A phenylalanine on one of the target's strands lay amid a patch of leucines and methionines, with glutamates along its edge. The target was UPF0301 protein CBC10_015970 from Gammaproteobacteria, and the starting design was a helical minibinder of 63 residues. All structures and binding outcomes here were computed, not measured.

Target: MAVPQEQLAAKLLILESLRNHFLIASPQLTDDFFDHSLVYLIEHNDEGAFGVIINKPAPAKLSEIVDDLPEGPTSPPLMVGGPVNRNMVLFLHDNDPPQTESMGLCDGIFLSSTAGFLEALRSGEAPLRCHAFIGSSGWAPEQLDQEIARDAWMVVPAKTHVMFDLPNDQKRQGAADVLGIDLNLIQPTGMN

Starting binder: DFRRFIAAFRMLLRIYERMLERFRKTYGDSEEYKEEFKELEEQLRFLKEELRKMEEEEEEERE

Here is the predicted structure of the unmutated complex.
């Protein structure tokens, strides 16, 4: 059965959503909550967008907000994922423990909730490359699309090495490298 | 913005629903993961209740 051309085009636009992309904050966001941020988009559709800031460490360790975690290098670093849902923790990681609570997002990036993933952390079975995020980032319908149209964000495909292998202060430039762009050459002020 | 918070919370709820659905498909009858199912279901119930409260507050502001 043939699908009408307008319906097919709408489905293709949905498939081309910006999920599994990075958002690099532009100088327009200077002094904003998202100033100098790199956001990983988990979802982007006609209901809005959702993601986490991946380059801003939290002032606390995960062990300070979750009981019974082992101390040491296997504890995930805690990041501030954004200005909303500040009492909720999500995990991004590069390998799957028992895979029941993980949701594969793209090659080498998985998302987990706190319940089963905390037990994997406590038992020493969690992935070695894992970051925890308290809080998250959200956009109302069309809001992110409008911000992108205003050049508030530079959009690039997500890369696991940027997510997990780079130091936080190198992640923005690491993402920009996908496009061959040097962020140091971008001026936040206007004319000379 | 209250609508931005509701949208973010609704999308988090959808993510938790997808995680629970996958967990059920893989381990739905397992005694080994029974407590983990309960924790995920409790978190989902909590998120649904918080969303309902936010939506009621939005409706009251509309009069």
């Amino acid at each position: 059965m043939a699908v009408p051309q307008e319906q097919l085009a709408a489905k293709l636009l949905i498939l081309e959503s910006l999920r599994n992309h990075f958002l690099i904050a532009s100088p327009q966001l200077t002094d904003d909550f998202f100033d100098h941020s790199l956001v990983y988009l988990i979802e982007h559709n006609d209901e809005g967008a959702f993601g986490v800031i991946i380059n801003k460490p939290a002032p606390a360790k995960l062990s300070e907000i979750v009981d019974d975690l082992p101390e040491g290098p296997t504890s995930p670093p805690l990041m501030v994922g954004g200005p909303v849902n500040r009492n909720m923790v999500l995990f991004l990681h590069d390998n799957d423990p028992p895979q029941t609570e993980s949701m594969g997002l793209c090659d080498g990036i998985f998302l987990s909730s706190t319940a089963g993933f905390l037990e994997a952390l406590r038992s020493g079975e969690a992935p070695l490359r894992c970051h925890a995020f308290i809080g998250s980032s959200g956009w109302a319908p069309e809001q992110l699309d409008q911000e992108i149209a205003r050049d508030a964000w530079m959009v690039v495909p997500a890369k696991t090495h940027v997510m997990f292998d780079l130091p936080n202060d190198q992640k923005r430039q690491g993402a920009a490298d996908v496009l061959g762009i040097d962020l140091n050459l971008i001026q936040p002020t206007g004319m000379n | 913005d209250f609508r931005r918070f509701i949208a973010a919370f609704r999308m988090l709820l959808r993510i938790y629903e997808r995680m629970l659905e996958r967990f059920r498909k893989t381990y739905g009858d397992s005694e080994e993961y029974k407590e983990e199912f309960k924790e995920l279901e409790e978190q989902l119930r909590f998120l649904k209740e918080e969303l309902r409260k936010m939506e009621e507050e939005e409706e009251e502001e509309r009069e």

## Round 1: Arg14 and Arg18

The first variant, p.Arg14Tyr + p.Arg18Trp, altered the binder's first helix. Arg14 had formed a salt bridge with target Glu47, while Arg18 had paired with target Glu43 and touched Met103. According to the prediction, the variant was far worse at holding the target. No reliable pose emerged. Lost charge pairing or added bulk might have been responsible, but neither replacement was tested alone.

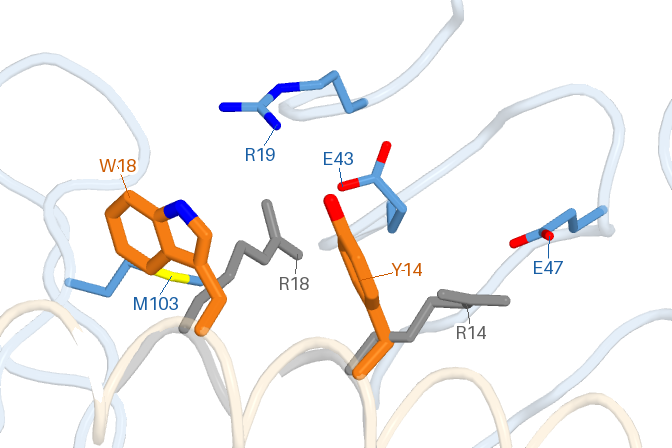
The p.Arg14Tyr + p.Arg18Trp variant is laid onto the earlier pose near target Glu43, Glu47 and Met103, with old side chains gray, new ones orange and target residues blue. Each close-up shows one of several predicted models, with close polar atoms joined by dashes; some don't hold up in repeat predictions, and the text doesn't count them.

## Round 2: Met19 and Leu40

In p.Met19Tyr + p.Leu40Met, the outgoing methionine had rested on target Leu111, Ser112 and Ser113, and the leucine, in the second helix, on target Ala115. The pair rendered the modelled binder less sticky. Its placement was too uncertain to show which replacement was at fault.

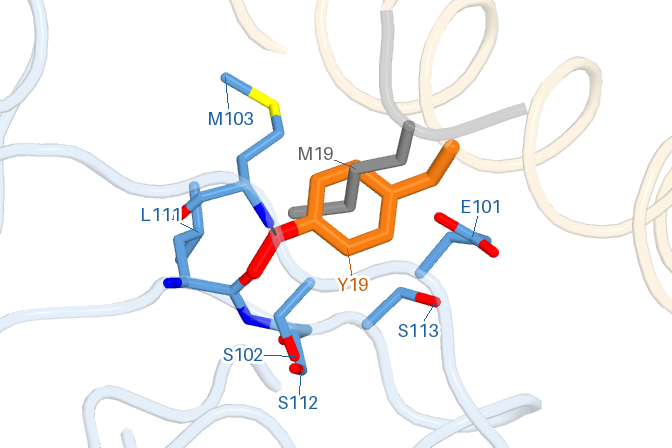
The p.Met19Tyr replacement is shown with target Met103, Leu111, Ser112 and Ser113.

## Round 3: Phe5

Next came p.Phe5Glu, at a first-helix residue that had leaned on target Val84. It helped predicted binding and was carried forward. Glu5 still touched that valine, and binder Phe46 gained contact with target Met88. The ring was evidently dispensable, though the contacts did not clearly explain the improvement.

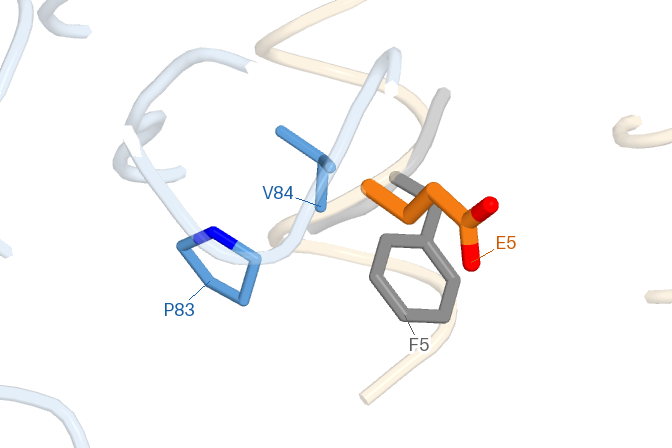
The p.Phe5Glu replacement is shown beside target Pro83 and Val84.

## Round 4: Ala7 and Arg18

The variant p.Ala7Gly + p.Arg18His changed an alanine lying against target Ala140 and the arginine that reached target Glu43 and Met103. Its expected binding was far inferior to that of the running best. The complex could not be placed with confidence. Glycine tends to loosen helices, and histidine is shorter than arginine and mostly uncharged, so either could have contributed.

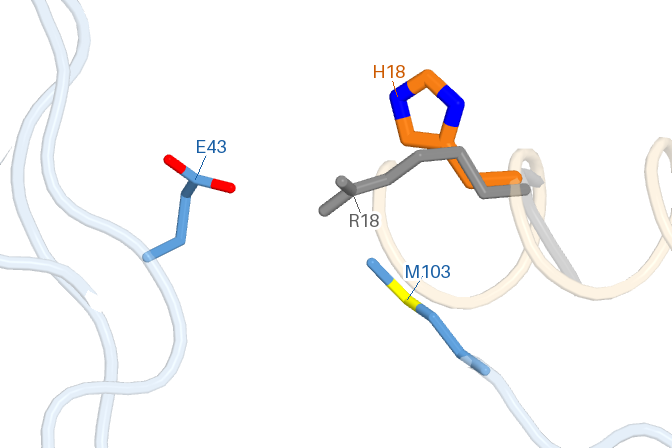
The p.Arg18His replacement is shown with target Glu43 and Met103.

## Round 5: Leu12

The replacement p.Leu12Glu fell where the first helix met target Phe50, Asn85, Met88 and Leu90. In the model, it left the binder far worse at binding. No dependable pose was found, probably because a carboxylate is costly to bury among largely nonpolar side chains.

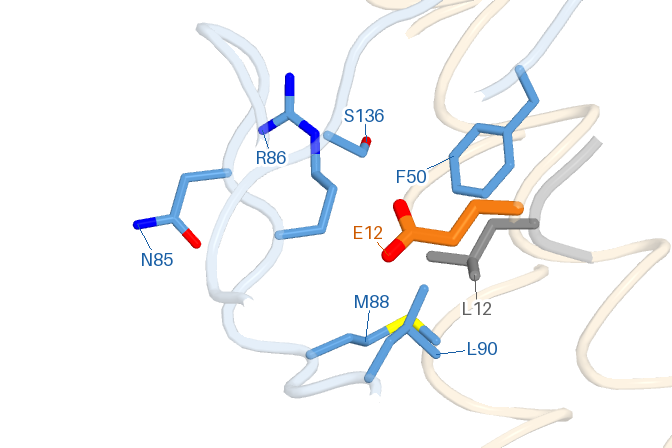
The p.Leu12Glu replacement is shown among target Phe50, Asn85, Met88 and Leu90.

## Round 6: Phe9 and Met19

Before p.Phe9Asn + p.Met19Ser, the phenylalanine had touched target Asn85, and the methionine had covered target Met103, Leu111 and Ser112. The prediction had this variant holding the target less well. Asn9 hydrogen-bonded to target Asn85, but Ser19 touched only target Glu101, and binder Ile15 and Tyr16 lost hydrophobic contacts. Reduced nonpolar packing plausibly outweighed the new bond, although the two effects were not separated.

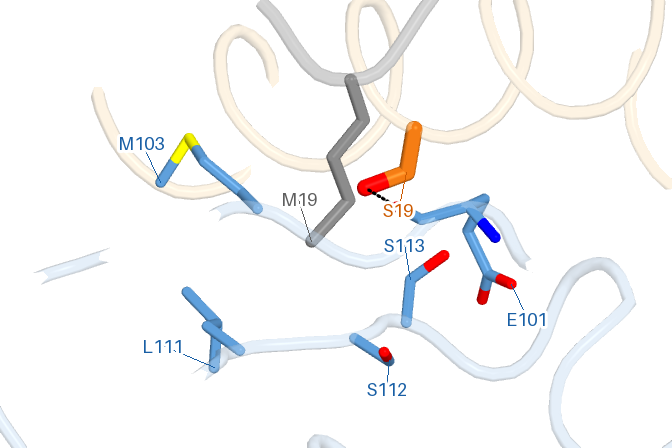
The p.Met19Ser replacement is shown with target Glu101, Met103 and Leu111.

## Round 7: Ala8

With p.Ala8Val, a first-helix residue resting on target Val84 grew larger. The binder was computed to be about as sticky as before, and the running best stood. Val8 also reached target Phe50, Ser136 and Ser137, but binder Leu12 lost target Asn85 and Met88. Gains and losses may have cancelled.

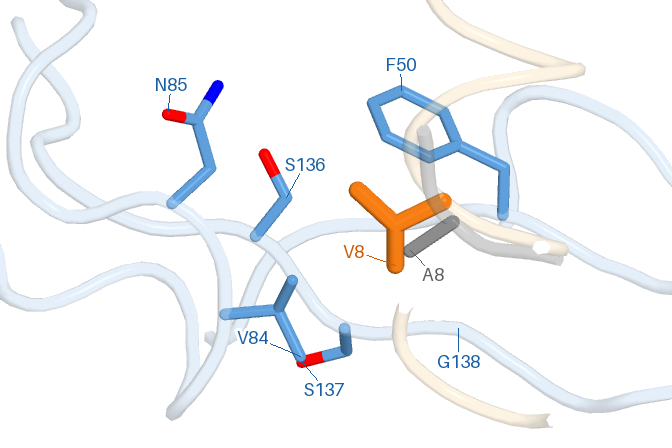
The p.Ala8Val replacement is shown with target Phe50, Val84, Ser136 and Ser137.

## Round 8: Met19

The single replacement p.Met19Phe revisited the side chain over target Met103, Leu111 and Ser112. It aided modelled binding and was kept. Phe19 retained those partners and added target Ser113, suggesting that a flat, nonpolar ring covered this strand surface well. The similar tyrosine of round 2 might have suffered from its hydroxyl or from the accompanying p.Leu40Met.

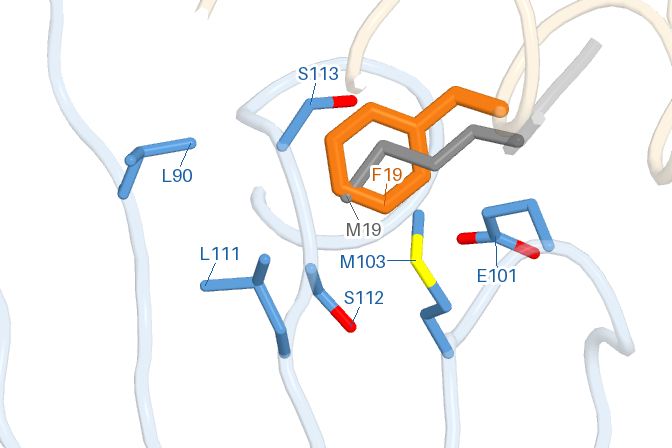
The p.Met19Phe replacement is shown with target Met103, Leu111, Ser112 and Ser113.

## Round 9: Phe23

One helical turn farther along, p.Phe23Asp replaced a ring that had lain against target Glu101. Predicted binding was inferior to that of the running best. Asp23 only grazed the glutamate, so the replacement probably gave up packing while bringing like charges together.

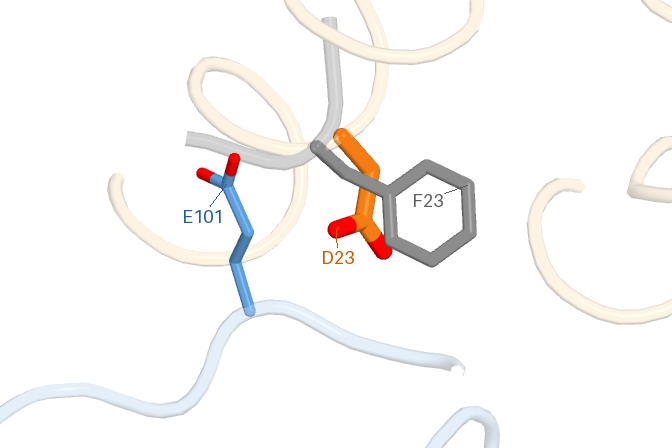
The p.Phe23Asp replacement is shown beside target Glu101.

## Round 10: Leu40

In the second helix, p.Leu40Ala shortened a side chain that had touched target Ala115. The model made this binder far worse at binding. Ala40 had no lasting hold on the target, binder Phe23 lost target Glu101, and binder Met11 and Arg18 lost target Glu43. Such scattered losses suggested that the leucine helped to seat the whole binder.

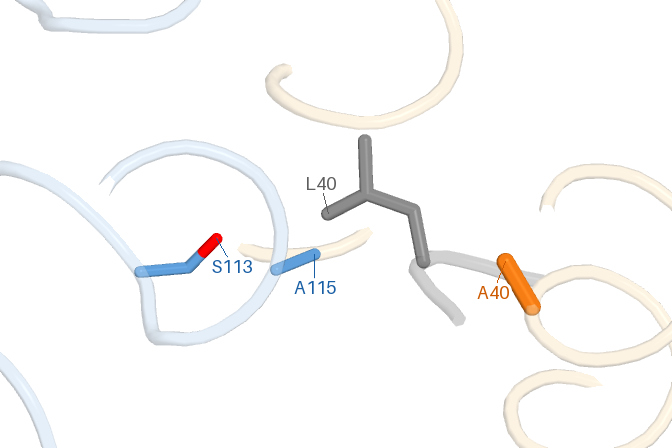
The p.Leu40Ala replacement is shown with target Ser113 and Ala115.

## Round 11: Arg3 and Met11

The pair p.Arg3Ser + p.Met11Phe replaced an arginine touching target Ala140 and a methionine lying across target Glu43, Glu47, Ala49 and Phe50. By the prediction, the binder held the target better, and both replacements were retained. Ser3 scarcely met the target, whereas Phe11 kept the methionine's partners and added target Asn45 and Gly48. Broader coverage by the ring was a plausible cause, but neither replacement could be credited alone. Binder Arg18 lost its salt bridge to target Glu43, so that pairing seemed inessential.

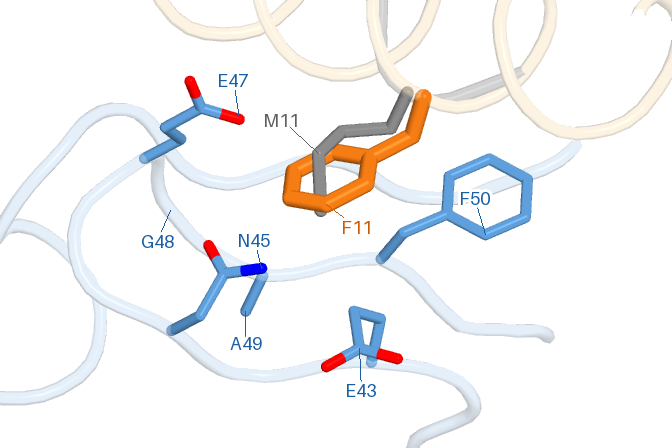
The p.Met11Phe replacement is shown with target Glu43, Asn45, Glu47, Gly48, Ala49 and Phe50.

## Round 12: Glu32

The replacement p.Glu32Arg reversed a charge in the binder's loop, at a residue with no persistent target contact. Computed stickiness was essentially unchanged, and the variant was not adopted. Arg32 also stayed clear of the target, which probably explained the indifference.

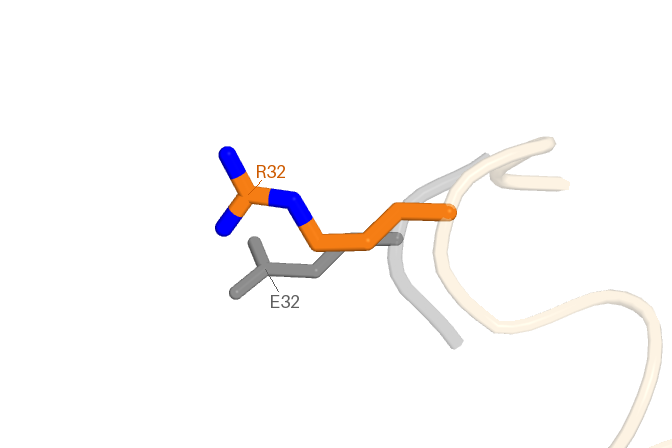
The p.Glu32Arg replacement is shown with no target residue close enough to be drawn.

## Round 13: Glu36

Then came p.Glu36Ile, at a second-helix residue next to target Ala115. It hurt predicted binding. Ile36 touched both target Ala115 and Gly116, and binder Leu12 regained target Met88 and Leu90, while binder Ala7 lost target Trp139. These mostly added contacts did not account for the decline.

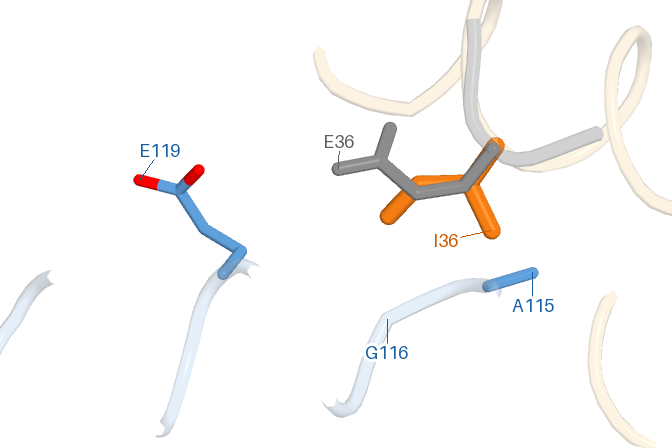
The p.Glu36Ile replacement is shown with target Ala115, Gly116 and Glu119.

## Round 14: Leu47

Farther along that helix, p.Leu47Tyr altered a residue in contact with target Met88. The variant's expected binding fell far below that of the running best. Tyr47 still met the methionine, but binder Phe46 no longer did. The larger, more polar side chain may have disturbed the fit of its neighbour.

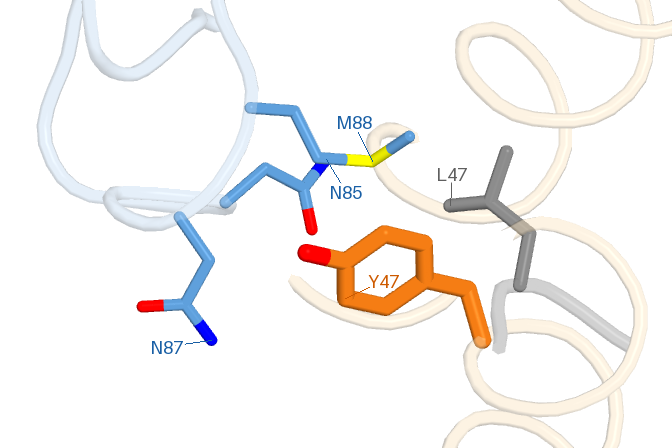
The p.Leu47Tyr replacement is shown with target Asn85, Asn87 and Met88.

## Round 15: Leu12

The replacement p.Leu12Ile exchanged isomers at a residue now touching target Phe50 and Asn85. In the model, it left the binder worse at binding. Ile12 kept both partners and added target Leu90, yet binder Phe46 lost target Met88. Together with round 5, this suggested that the position needed leucine's shape as well as its nonpolar character.

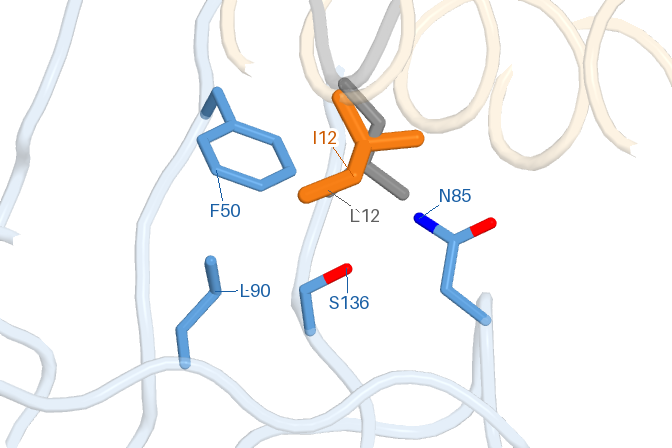
The p.Leu12Ile replacement is shown with target Phe50, Asn85 and Leu90.

## What the target wanted

The best design came from round 11 and carried p.Arg3Ser + p.Phe5Glu + p.Met11Phe + p.Met19Phe. It was predicted to bind far better than the starting design, with a confidently modelled interface.

Final binder: DFSREIAAFRFLLRIYERFLERFRKTYGDSEEYKEEFKELEEQLRFLKEELRKMEEEEEEERE

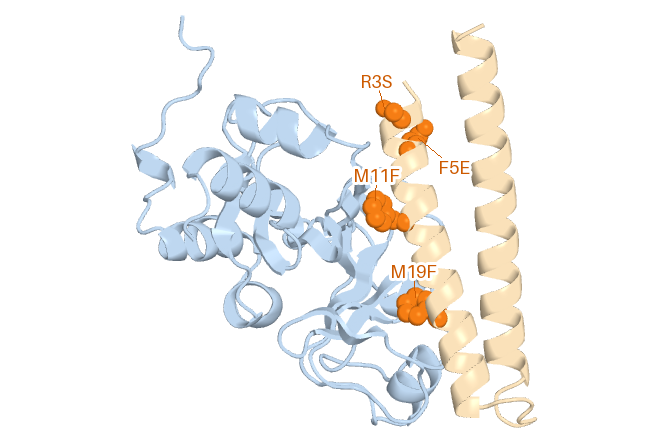
The final complex is shown with the target pale blue, the binder pale orange and the side chains that differ from the start as orange spheres.

The predictions favored a nonpolar face on the binder's first helix. Phe11, Leu12 and Ile15 gathered around target Phe50, while Phe19 covered target Leu90, Met103 and Leu111. In the second helix, they favored leucine at position 40, against target Ala115, and at position 47, which shared target Met88 with binder Phe46. At the margins, the best design kept Phe23 against target Glu101 and paired Arg4 and Arg14 with target Glu147 and Glu47, respectively. Position 5 did better with glutamate than phenylalanine, position 8 accepted alanine or valine, and position 32 tolerated either charge.

The predictions disfavored acidic side chains at binder positions 12 and 23, isoleucine at 12 or 36, alanine at 40 and tyrosine at 47. Both variants that replaced binder Arg18 also fared much worse, though each carried another replacement. Overall, the modelled target preferred well-fitted nonpolar side chains, and extra contacts alone were no guarantee of improvement.